Computed binding of an antibody Fv to a Pseudomonas SMI1/KNR4 family protein

The target is an SMI1/KNR4 family protein from Pseudomonas.

Target sequence: MSRLEKLLSISGEPLALPDTLDARSRDLAGTRADELESLLLRRNGFYAFESALHVFATGATAPGSESSLQQWNAPELWRFEFPELEEAPVLFFAEDVFGVQFCLRQGQVHTFEPETGKFEYLADDLEGWAAEILADYKFLTGWPLANAWQALHGPLAQGQRLLPITGFAFGGAFAVENLRTGDAIEGMRYRGYIAQQMKGMAAGTVVKLTVS

Starting antibody, heavy and light variable domains, each numbered sequentially: VH: EVQLQQSGPELVQPGASVKISCKTSGYSFNNYIMHWVKQSHGKSLEWIGGIFPAKDLISYKQSFKDKATLTVDKSSSTAYMELNSLTSEDSAVYYCATDYKGYWGQGTLVTVSA VL: DILLTQSPAILSVSPGERVSFSCRASQSISLRLHWFQQRINGSPRLLIEYASTSASGIPSRFSGSGSGTDFTLTINSVESEDIADYYCQQIQELPLTFGSGTKLEIK

The predicted pose of the binder on its target:
């Protein structure tokens, strides 16, 4: 059994009917386009690990539902907030519970951390990506915090992620107390915006918490 | 429900200082920049500066660098702006505004008179 | 600093008319432009973020378009409650800047 087959066997129901990639998505996916299309034809979008992993569906989705793969990768949705993505042939196809993205880049699978705008290599192809997820889902999806948060607050809605109250890059703890539900699009937009605005800011006048 | 509640109007004499508060509720105060904006009578909006509580970062528009001081109290989710050495040109309505979904406070009228 | 030029200064229209507000940036700001409404004695209210995305709770008659340097706010069918000043704001870089505003009047 392939690693992708194993991942699908423990994943949720498809988010949409089987469908193919559009021309732009194929262009962004590069040499992995057929591979991703084959996955989505088997299961077109899904959640796994109690909503901690989200794979985007291609094609038409229900009105008012979460973003499709095409919408998620549209230049005007959130990619414009990240200079690293200017003219980059990158297709974002999945995300963890915090909105860290999994993407097809340079013929490989990379992660993209929105708090920093950085890519990191993860696997050579989707089979390798599934192997990494299965081997280390607690870290790569954020499942322990997704499980703990949902036990206290109820299920995450589609289109929502668990966003840190204090960003992880800013020393925010990986703990339920530092998490809130938030819209996935707004979460990506703001993290890109804040990263750029911080370049224009300086260490401020000391915050005086002793003021009465 | 998101609220930004500013302190009440100020009537002050030239040369005085004023400290305007902006108490927030209903969103993650530390994770969003709080901005301060001046609106003079019959004039456009002018950005004064912004403060990012999560990193203790601040930026001022150059013309306000010696006029305004921005601070926060994270434990009460409250932002403050102090204006010093007031003149009649400082008479305006002052707003706090969070980056969270673009919410604004109700404004604080500052009137500087003889 | 990025200058935002709004035109016209005043729009006077009848209820039910379509109206457009213009905002032009002195340099490209991509999609990093917000539109605000300010009624008399009120605070600014976010209408459109990132050039074309409607803020929560904003009536569908409001829409935004444009990118780069030229941006448009449109009210498809003006209502009496739309009497207000309208401002654009750029968020490309600090210092954040606003347009001078366009006043909407109903005949």
């Amino acid at each position: 059994m392939s690693r992708l087959e194993k991942l699908l066997s423990i994943s949720g129901e498809p988010l949409a009917l089987p469908d193919t990639l559009d021309a732009r998505s194929r262009d962004l996916a590069g040499t992995r386009a057929d591979e991703l299309e084959s996955l989505l034809l088997r299961r077109n979008g899904f959640y796994a690990f109690e909503s901690a992993l989200h794979v985007f569906a291609t094609g038409a989705t229900a009105p008012g539902s979460e973003s499709s793969l095409q919408q998620w990768n549209a230049p005007e949705l959130w990619r414009f907030e990240f200079p690293e993505l200017e003219e980059a042939p990158v297709l974002f196809f999945a995300e963890d519970v915090f909105g860290v993205q999994f993407c097809l880049r340079q013929g490989q699978v990379h992660t993209f951390e929105p708090e920093t705008g950085k890519f990191e290599y993860l696997a050579d192809d989707l089979e390798g990506w599934a192997a990494e997820i299965l081997a280390d889902y607690k870290f790569l999806t954020g499942w322990p915090l997704a499980n703990a948060w949902q036990a206290l607050h109820g299920p995450l809605a589609q289109g929502q992620r668990l966003l840190p109250i204090t960003g992880f890059a800013f020393g925010g703890a990986f703990a339920v107390e530092n998490l809130r539900t938030g819209d996935a699009i707004e979460g990506m937009r703001y993290r890109g915006y804040i990263a750029q605005q911080m370049k224009g800011m300086a260490a401020g006048t000391v915050v005086k918490l002793t003021v009465s | 429900e998101v609220q930004l509640q500013q302190s009440g109007p100020e009537l002050v004499q030239p040369g005085a200082s004023v400290k305007i508060s902006c108490k927030t509720s209903g969103y993650s105060f530390n994770n969003y920049i709080m901005h301060w904006v001046k609106q003079s009578h019959g004039k456009s909006l002018e950005w004064i500066g912004g403060i990012f509580p999560a990193k203790d970062l601040i930026s001022y528009k150059q013309s306000f660098k010696d006029k305004a001081t921005l601070t926060v109290d994270k434990s009460s989710s409250t932002a403050y702006m102090e204006l010093n050495s007031l003149t009649s040109e400082d008479s305006a309505v002052y707003y706090c505004a969070t980056d969270y979904k673009g919410y604004w406070g109700q404004g604080t009228l500052v009137t500087v008179s003889a | 600093d990025i200058l935002l030029t709004q035109s016209p200064a005043i729009l006077s229209v009848s209820p039910g008319e379509r109206v457009s507000f213009s905002c032009r940036a002195s340099q490209s700001i991509s999609l990093r432009l917000h539109w605000f409404q300010q009624r008399i004695n009120g605070s600014p209210r976010l209408l459109i973020e990132y050039a074309s995305t409607s803020a929560s709770g904003i009536p569908s008659r409001f829409s935004g378009s444009g990118s780069g340097t030229d941006f448009t706010l449109t009210i498809n069918s003006v209502e009496s409650e739309d009497i207000a000043d309208y401002y654009c704001q750029q968020i490309q870089e600090l210092p954040l800047t606003f347009g001078s505003g366009t006043k909407l009047e109903i005949k």

Every structure and every outcome below was computed; none of the binding was measured in an assay.

1. The first candidate carried heavy-chain N31L + F52L + I58L. In the starting design, the first reference, N31 (CDR-H1) lay against target I165. F52 (CDR-H2) sat among F170, I194, M198 and M201, and I58 (CDR-H2) touched G204 and shared a backbone-to-backbone hydrogen bond with A202. Predicted effect of N31L + F52L + I58L on binding the target: strongly unfavorable. The reference stood. The new side chains could not be placed reliably. Leucine is smaller than phenylalanine and lacks its ring, so contact around F170 may have suffered, though the three changes cannot be separated.

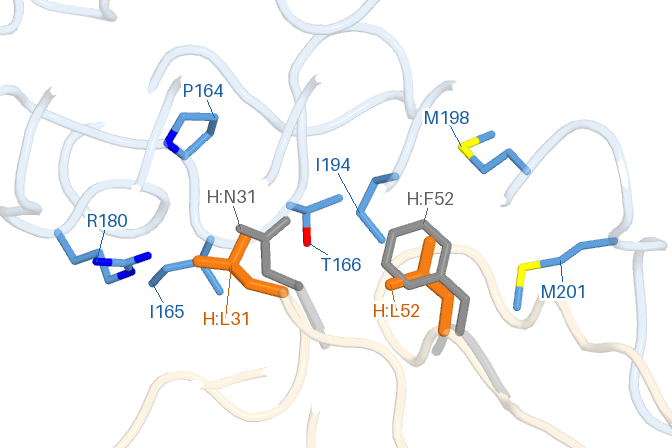
Heavy-chain N31L and F52L near target residues I165, T166, I194, M198 and M201, with the old side chains gray, the new ones orange and the target blue. Only one of the repeated predictions is pictured each time, with dashes for its possible hydrogen bonds; the text follows the consensus of the predictions, so the two can differ.

2. Next came heavy-chain N30L + D56S + I58T. N30 (CDR-H1) only grazed T166, D56 (CDR-H2) paired with G204 backbone to backbone, and I58 had the contacts described above. It would seem that N30L + D56S + I58T leaves predicted affinity for the target much lower, so the reference was kept. No dependable contacts could be read for the replacements. Threonine is smaller and more polar than isoleucine, which may have weakened the contact with G204, but the blame cannot be assigned to one mutation.

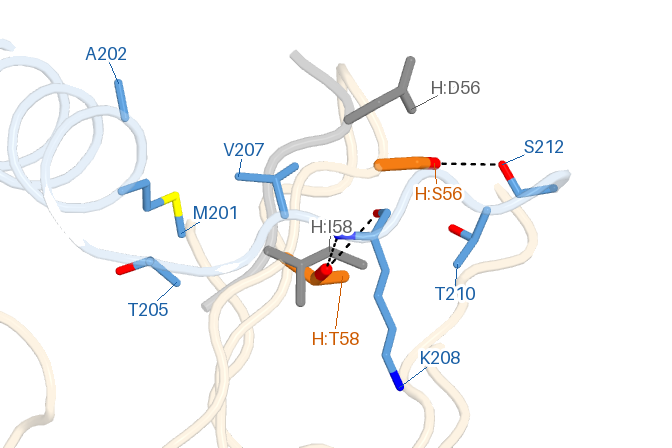
Heavy-chain I58T and D56S near target residues M201, A202 and T205.

3. The third candidate changed one residue, heavy-chain K55R in CDR-H2. K55 lay against F170. In terms of binding the target, K55R presumably makes the binder far inferior to the reference, which was retained. The position of R55 was too uncertain to interpret. The positive charge is preserved, so charge alone does not account for the predicted loss, and the contacts offer no clear explanation.

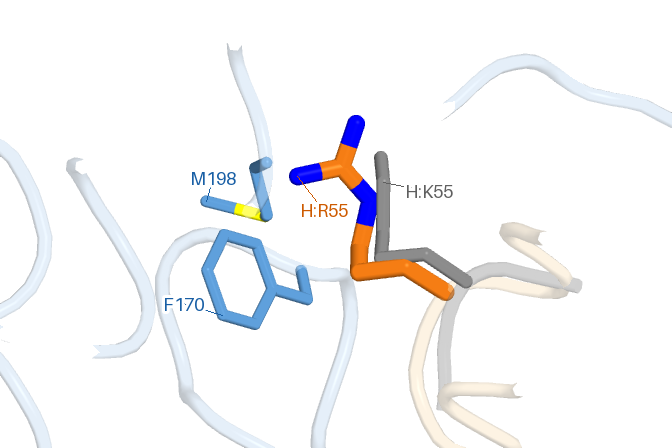
Heavy-chain K55R near target residues F170 and M198.

4. Heavy-chain A54L was combined with light-chain L31H. A54 (CDR-H2) touched F170, while light-chain L31 (CDR-L1) rested on E76 and F80 at the other side of the interface. In simulations of the complex with the target, the A54L + L31H variant is predicted to bind less favorably than the reference, a plain loss, and was not carried forward. Neither new side chain had a trustworthy position. Leucine is bulkier than alanine and may have crowded F170, but histidine's share of the loss is unknown.

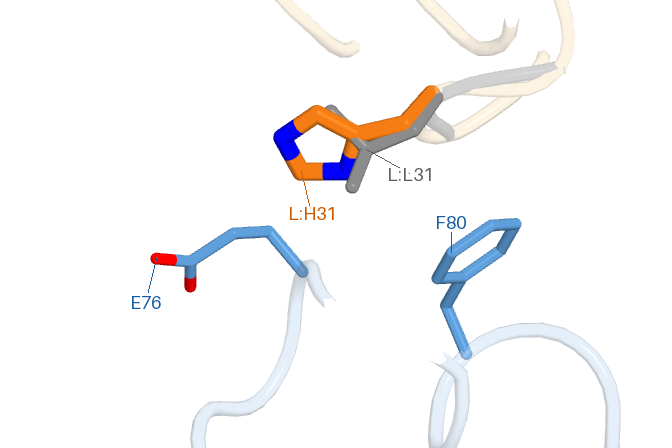
Light-chain L31H, laid onto the earlier design's pose, near target residues E76 and F80.

5. This candidate introduced two tryptophans, heavy-chain D56W and light-chain T53W. D56 held its backbone-to-backbone hydrogen bond with G204, and T53 (CDR-L2) was hydrogen-bonded to R189. Predicted effect of D56W + T53W on binding the target: unfavorable, and by a large margin. The reference was unchanged. The model did not settle on contacts for either tryptophan. Both are far larger than the residues they replaced, so crowding is a reasonable inference, at one site or both.

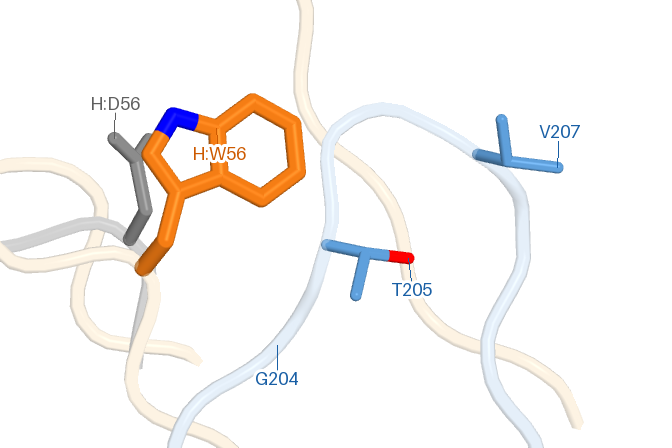
Heavy-chain D56W near target residues G204, T205 and V207.

6. Heavy-chain H35Y was tested alone. H35, at the end of CDR-H1, made only slight contact with Y193. It would seem that H35Y leaves predicted affinity for the target much lower, and the reference stayed in place. No firm placement emerged for Y35. So small a contact does not explain so large a loss; the bulkier tyrosine may instead have disturbed packing within the antibody.

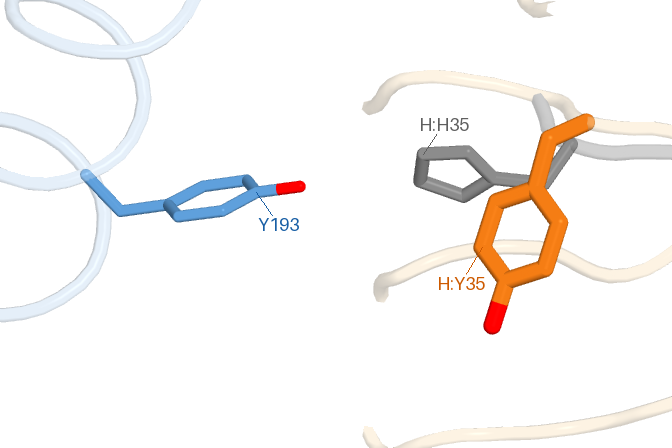
Heavy-chain H35Y near target residue Y193.

7. Heavy-chain I58R was paired with light-chain Y50M. I58 touched G204 and bonded to A202 through its backbone. Y50 (CDR-L2) lay across F80, E81 and R189 and was also hydrogen-bonded to E81. In terms of binding the target, I58R + Y50M presumably makes the binder far inferior to the reference, which remained the starting design. Contacts for the new residues were unresolved. Methionine has no hydroxyl with which to replace tyrosine's hydrogen bond to E81, a likely cost, although I58R may have contributed as well.

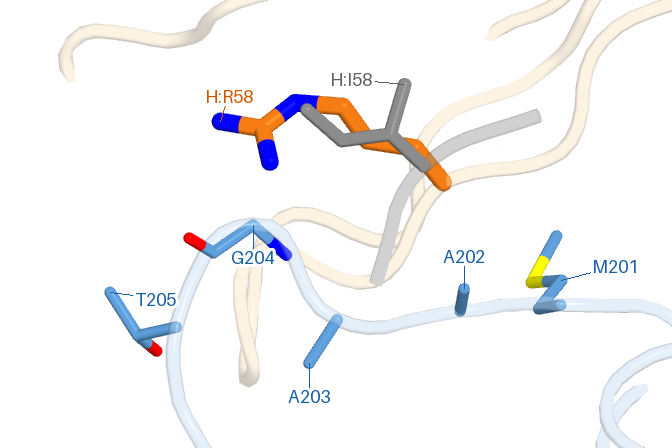
Heavy-chain I58R near target residues M201, A202, A203, G204 and T205.

8. Heavy-chain L57S was a single change in CDR-H2. L57 sat against M198, M201 and A202, a largely hydrophobic patch. In simulations of the complex with the target, the L57S variant is predicted to bind less favorably than the reference, a plain loss, so the mutation was dropped. S57 had no well-defined position. Serine is small and polar, and probably gave up much of the hydrophobic contact that leucine had supplied.

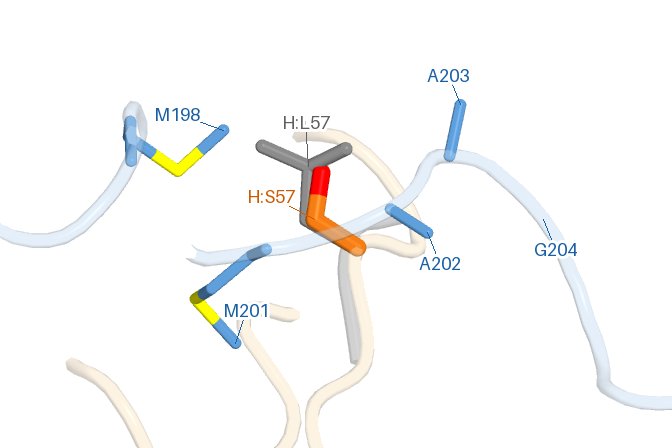
Heavy-chain L57S near target residues M198, M201, A202, A203 and G204.

9. Two CDR-L3 residues changed together, light-chain I91V + L96Y. I91 touched Y193 and made a hydrogen bond to Q197 through its own backbone; L96 had only marginal contact with Y193 and Q197. Predicted effect of I91V + L96Y on binding the target: strongly unfavorable. The reference held. The new contacts could not be defined. Tyrosine is bulkier than leucine and may have fitted poorly at position 96, but I91V was not tested separately.

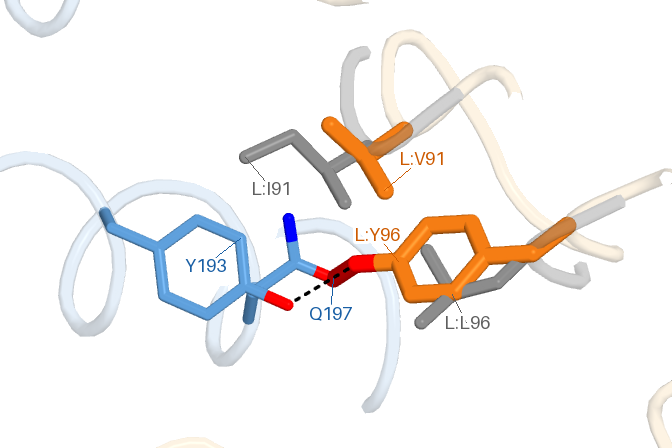
Light-chain L96Y and I91V near target residues Y193 and Q197.

10. Heavy-chain S28N + G102N followed. The S28 side chain (CDR-H1) was hydrogen-bonded to the backbone of I165, whereas G102 (CDR-H3) had no steady contact with the target. It would seem that S28N + G102N leaves predicted affinity for the target much lower, and neither mutation was kept. Both asparagines lacked a reliable pose. Replacing glycine with any other residue restricts the backbone, so CDR-H3 may have shifted, but S28N could equally be responsible.

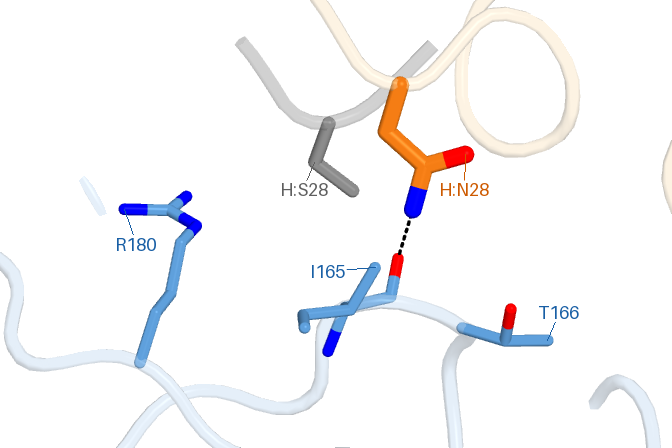
Heavy-chain S28N near target residues I165, T166 and R180.

11. Two phenylalanines were introduced, heavy-chain Y32F + L57F. Y32 (CDR-H1) lay against Y190, and L57 against M198, M201 and A202. In terms of binding the target, Y32F + L57F presumably makes the binder far inferior to the reference, which was kept. The modelled positions of the new rings were not dependable. L57F stays hydrophobic but is larger than leucine, so a size limit is possible there; the lost Y32 hydroxyl is another candidate cause.

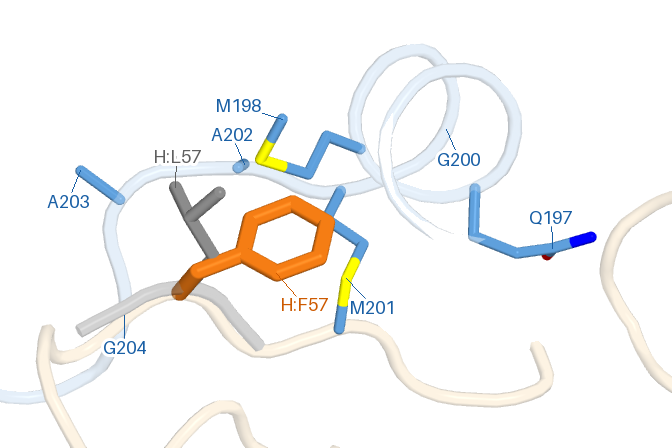
Heavy-chain L57F, laid onto the earlier design's pose, near target residues M198, M201, A202 and G204.

12. Heavy-chain F52W was combined with light-chain E93L. F52 was enclosed by F170, I194, M198 and M201, and E93 (CDR-L3) came only marginally near Q197. In simulations of the complex with the target, the F52W + E93L variant is predicted to bind far less favorably than the reference, so the starting design was still carried forward. Neither replacement could be positioned with confidence. Tryptophan keeps the aromatic character but is larger, and may not have fitted, though E93L remains a confounder.

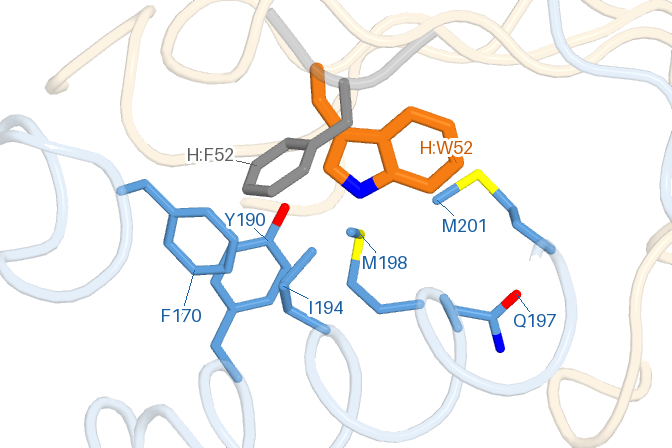
Heavy-chain F52W near target residues F170, I194, M198 and M201.

13. Light-chain Y50L returned to CDR-L2 as a single mutation. Y50 contacted F80, E81 and R189 and was hydrogen-bonded to E81. Predicted effect of Y50L on binding the target: unfavorable, again by a large margin. The reference stood. L50 had no clear set of contacts. Leucine has neither the ring nor the hydroxyl, so the bond to E81 was probably lost, and here no second mutation shares the blame.

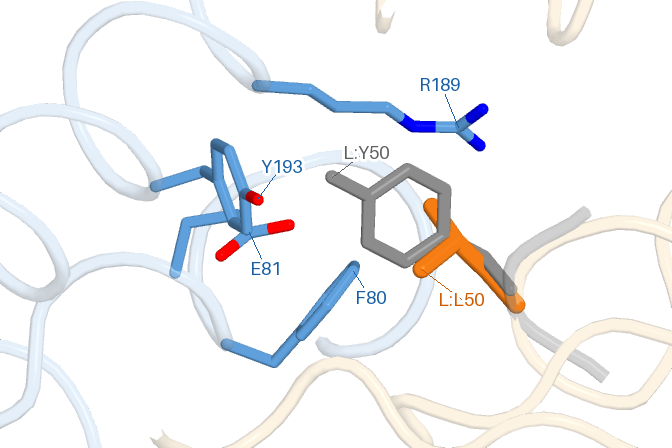
Light-chain Y50L near target residues F80, E81, R189 and Y193.

14. This candidate carried heavy-chain Y32R + D56S + D99S. Y32 lay against Y190, D56 was bonded to G204 through the backbone, and D99 (CDR-H3) touched Y190 and Y193, with a hydrogen bond to Y193. It would seem that Y32R + D56S + D99S leaves predicted affinity for the target much lower, and the reference did not change. The replacements were not placed consistently. Serine is shorter than aspartate and uncharged, so the bond from position 99 to Y193 may have been lost, but the mutations cannot be disentangled.

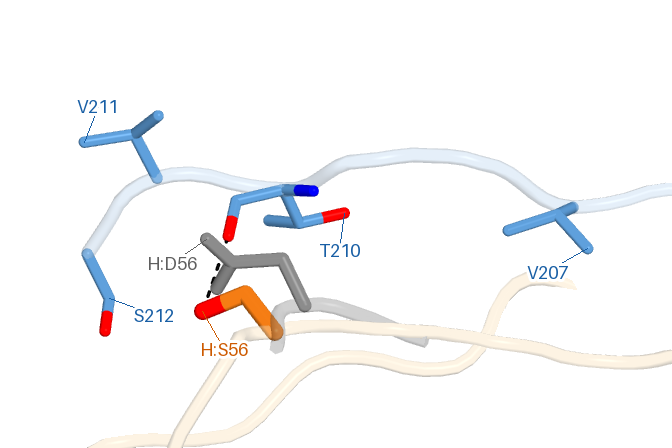
Heavy-chain D56S near target residues V207, T210, V211 and S212.

15. Light-chain L31Y was tested alone in CDR-L1, where L31 rested on E76 and F80. In terms of binding the target, L31Y presumably makes the binder far superior to the reference, and it became the new reference. Y31 contacted the same two residues, and light-chain L94 gained contact with M201. In exchange, heavy-chain D56 and I58 lost their backbone bonds to G204 and A202, and I58 its contact with G204. Tyrosine's larger aromatic surface probably suits F80 better, although the contacts alone do not explain so large a gain.

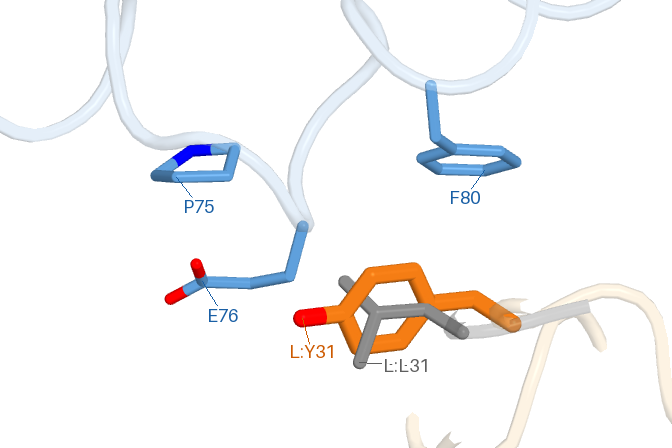
Light-chain L31Y near target residues P75, E76 and F80.

16. On that background came heavy-chain N30T + light-chain I91T. N30 now had no steady target contact; I91 touched Y193 and bonded to Q197 through its backbone. In simulations of the complex with the target, the N30T + I91T variant is predicted to bind more favorably than the reference, a plain gain, and it replaced the reference. T30 came slightly into contact with T166, T91 kept both of I91's contacts, and L94 added G200. The backbone bond at position 91 does not depend on the side chain, which may be why threonine was tolerated. Which mutation helped is unresolved.

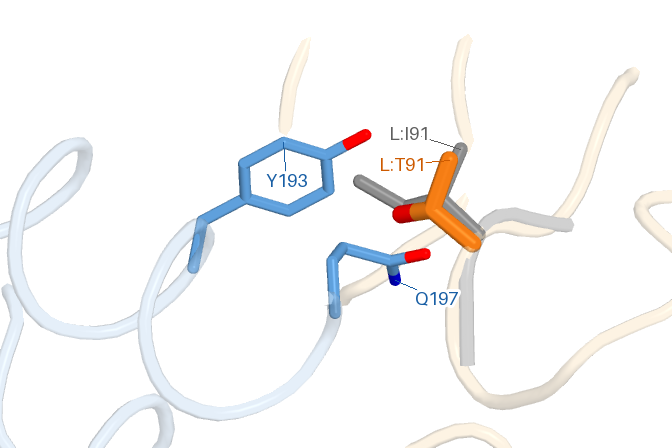
Light-chain I91T near target residues Y193 and Q197.

17. Three heavy-chain mutations were then combined, T30Q + N31M + I58H. T30 grazed T166. N31 was hydrogen-bonded through its side chain to the backbone of I165 and G167, and it also bonded to Y190. I58 had only weak contact with M201 and T205. Predicted effect of T30Q + N31M + I58H on binding the target: favorable, a plain gain, making this the new reference. Q30 formed a hydrogen bond to T166. M31 exchanged polar contacts for T166 and F170 while keeping its backbone bond to Y190. H58 regained the backbone bond to A202 and touched A202 and G204, while L94 lost M201. M31's hydrophobic contact with F170 may have helped, but the gain belongs to the set.

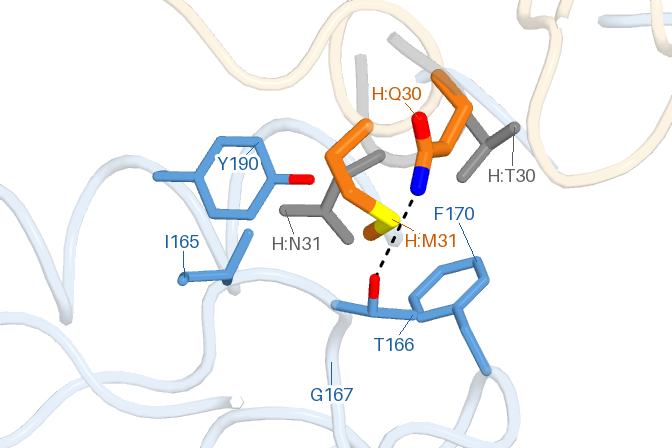
Heavy-chain N31M and T30Q near target residues I165, T166, G167, F170 and Y190.

This last candidate was the best overall, predicted to bind far better than the starting design. It differs by heavy-chain N30Q, N31M and I58H and light-chain L31Y and I91T.

Final sequence: VH: EVQLQQSGPELVQPGASVKISCKTSGYSFQMYIMHWVKQSHGKSLEWIGGIFPAKDLHSYKQSFKDKATLTVDKSSSTAYMELNSLTSEDSAVYYCATDYKGYWGQGTLVTVSA VL: DILLTQSPAILSVSPGERVSFSCRASQSISYRLHWFQQRINGSPRLLIEYASTSASGIPSRFSGSGSGTDFTLTINSVESEDIADYYCQQTQELPLTFGSGTKLEIK

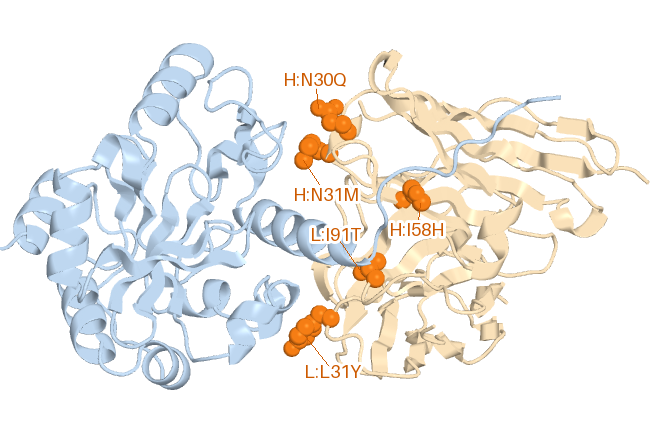
The whole final complex, with the target pale blue, the binder pale orange and the side chains that differ from the start shown as orange spheres.

What the predictions favor is an antibody that grips this target from both chains. On the light chain, position 31 wants a large aromatic: tyrosine against E76 and F80 gave the clearest isolated gain. Position 50 should stay tyrosine, whose ring and hydroxyl serve F80 and E81; leucine alone was costly, and methionine failed in a pair. R32, never varied, forms a salt bridge with E81 and is best left alone. Position 91 accepts threonine, at least alongside N30T.

On the heavy chain, F52 and L57 meet the hydrophobic surface around M198 and M201. Serine at 57 was unfavorable by itself; phenylalanine there, and leucine or tryptophan at 52, appeared only in losing combinations, so keeping the original residues is the cautious choice. K55 and H35 should also stay, since even arginine and tyrosine, respectively, were predicted to cost much, for reasons the contacts leave open.

Positions 30, 31 and 58 favor glutamine, methionine and histidine as a set, with their separate contributions unknown. Leucine at all three positions, and threonine or arginine at 58, occurred only in losing groups. D56 and D99 are safer unchanged, with the same caveat about combined mutations. Above all, the predictions advise against adding bulk or removing polar groups at established contacts without testing each change alone.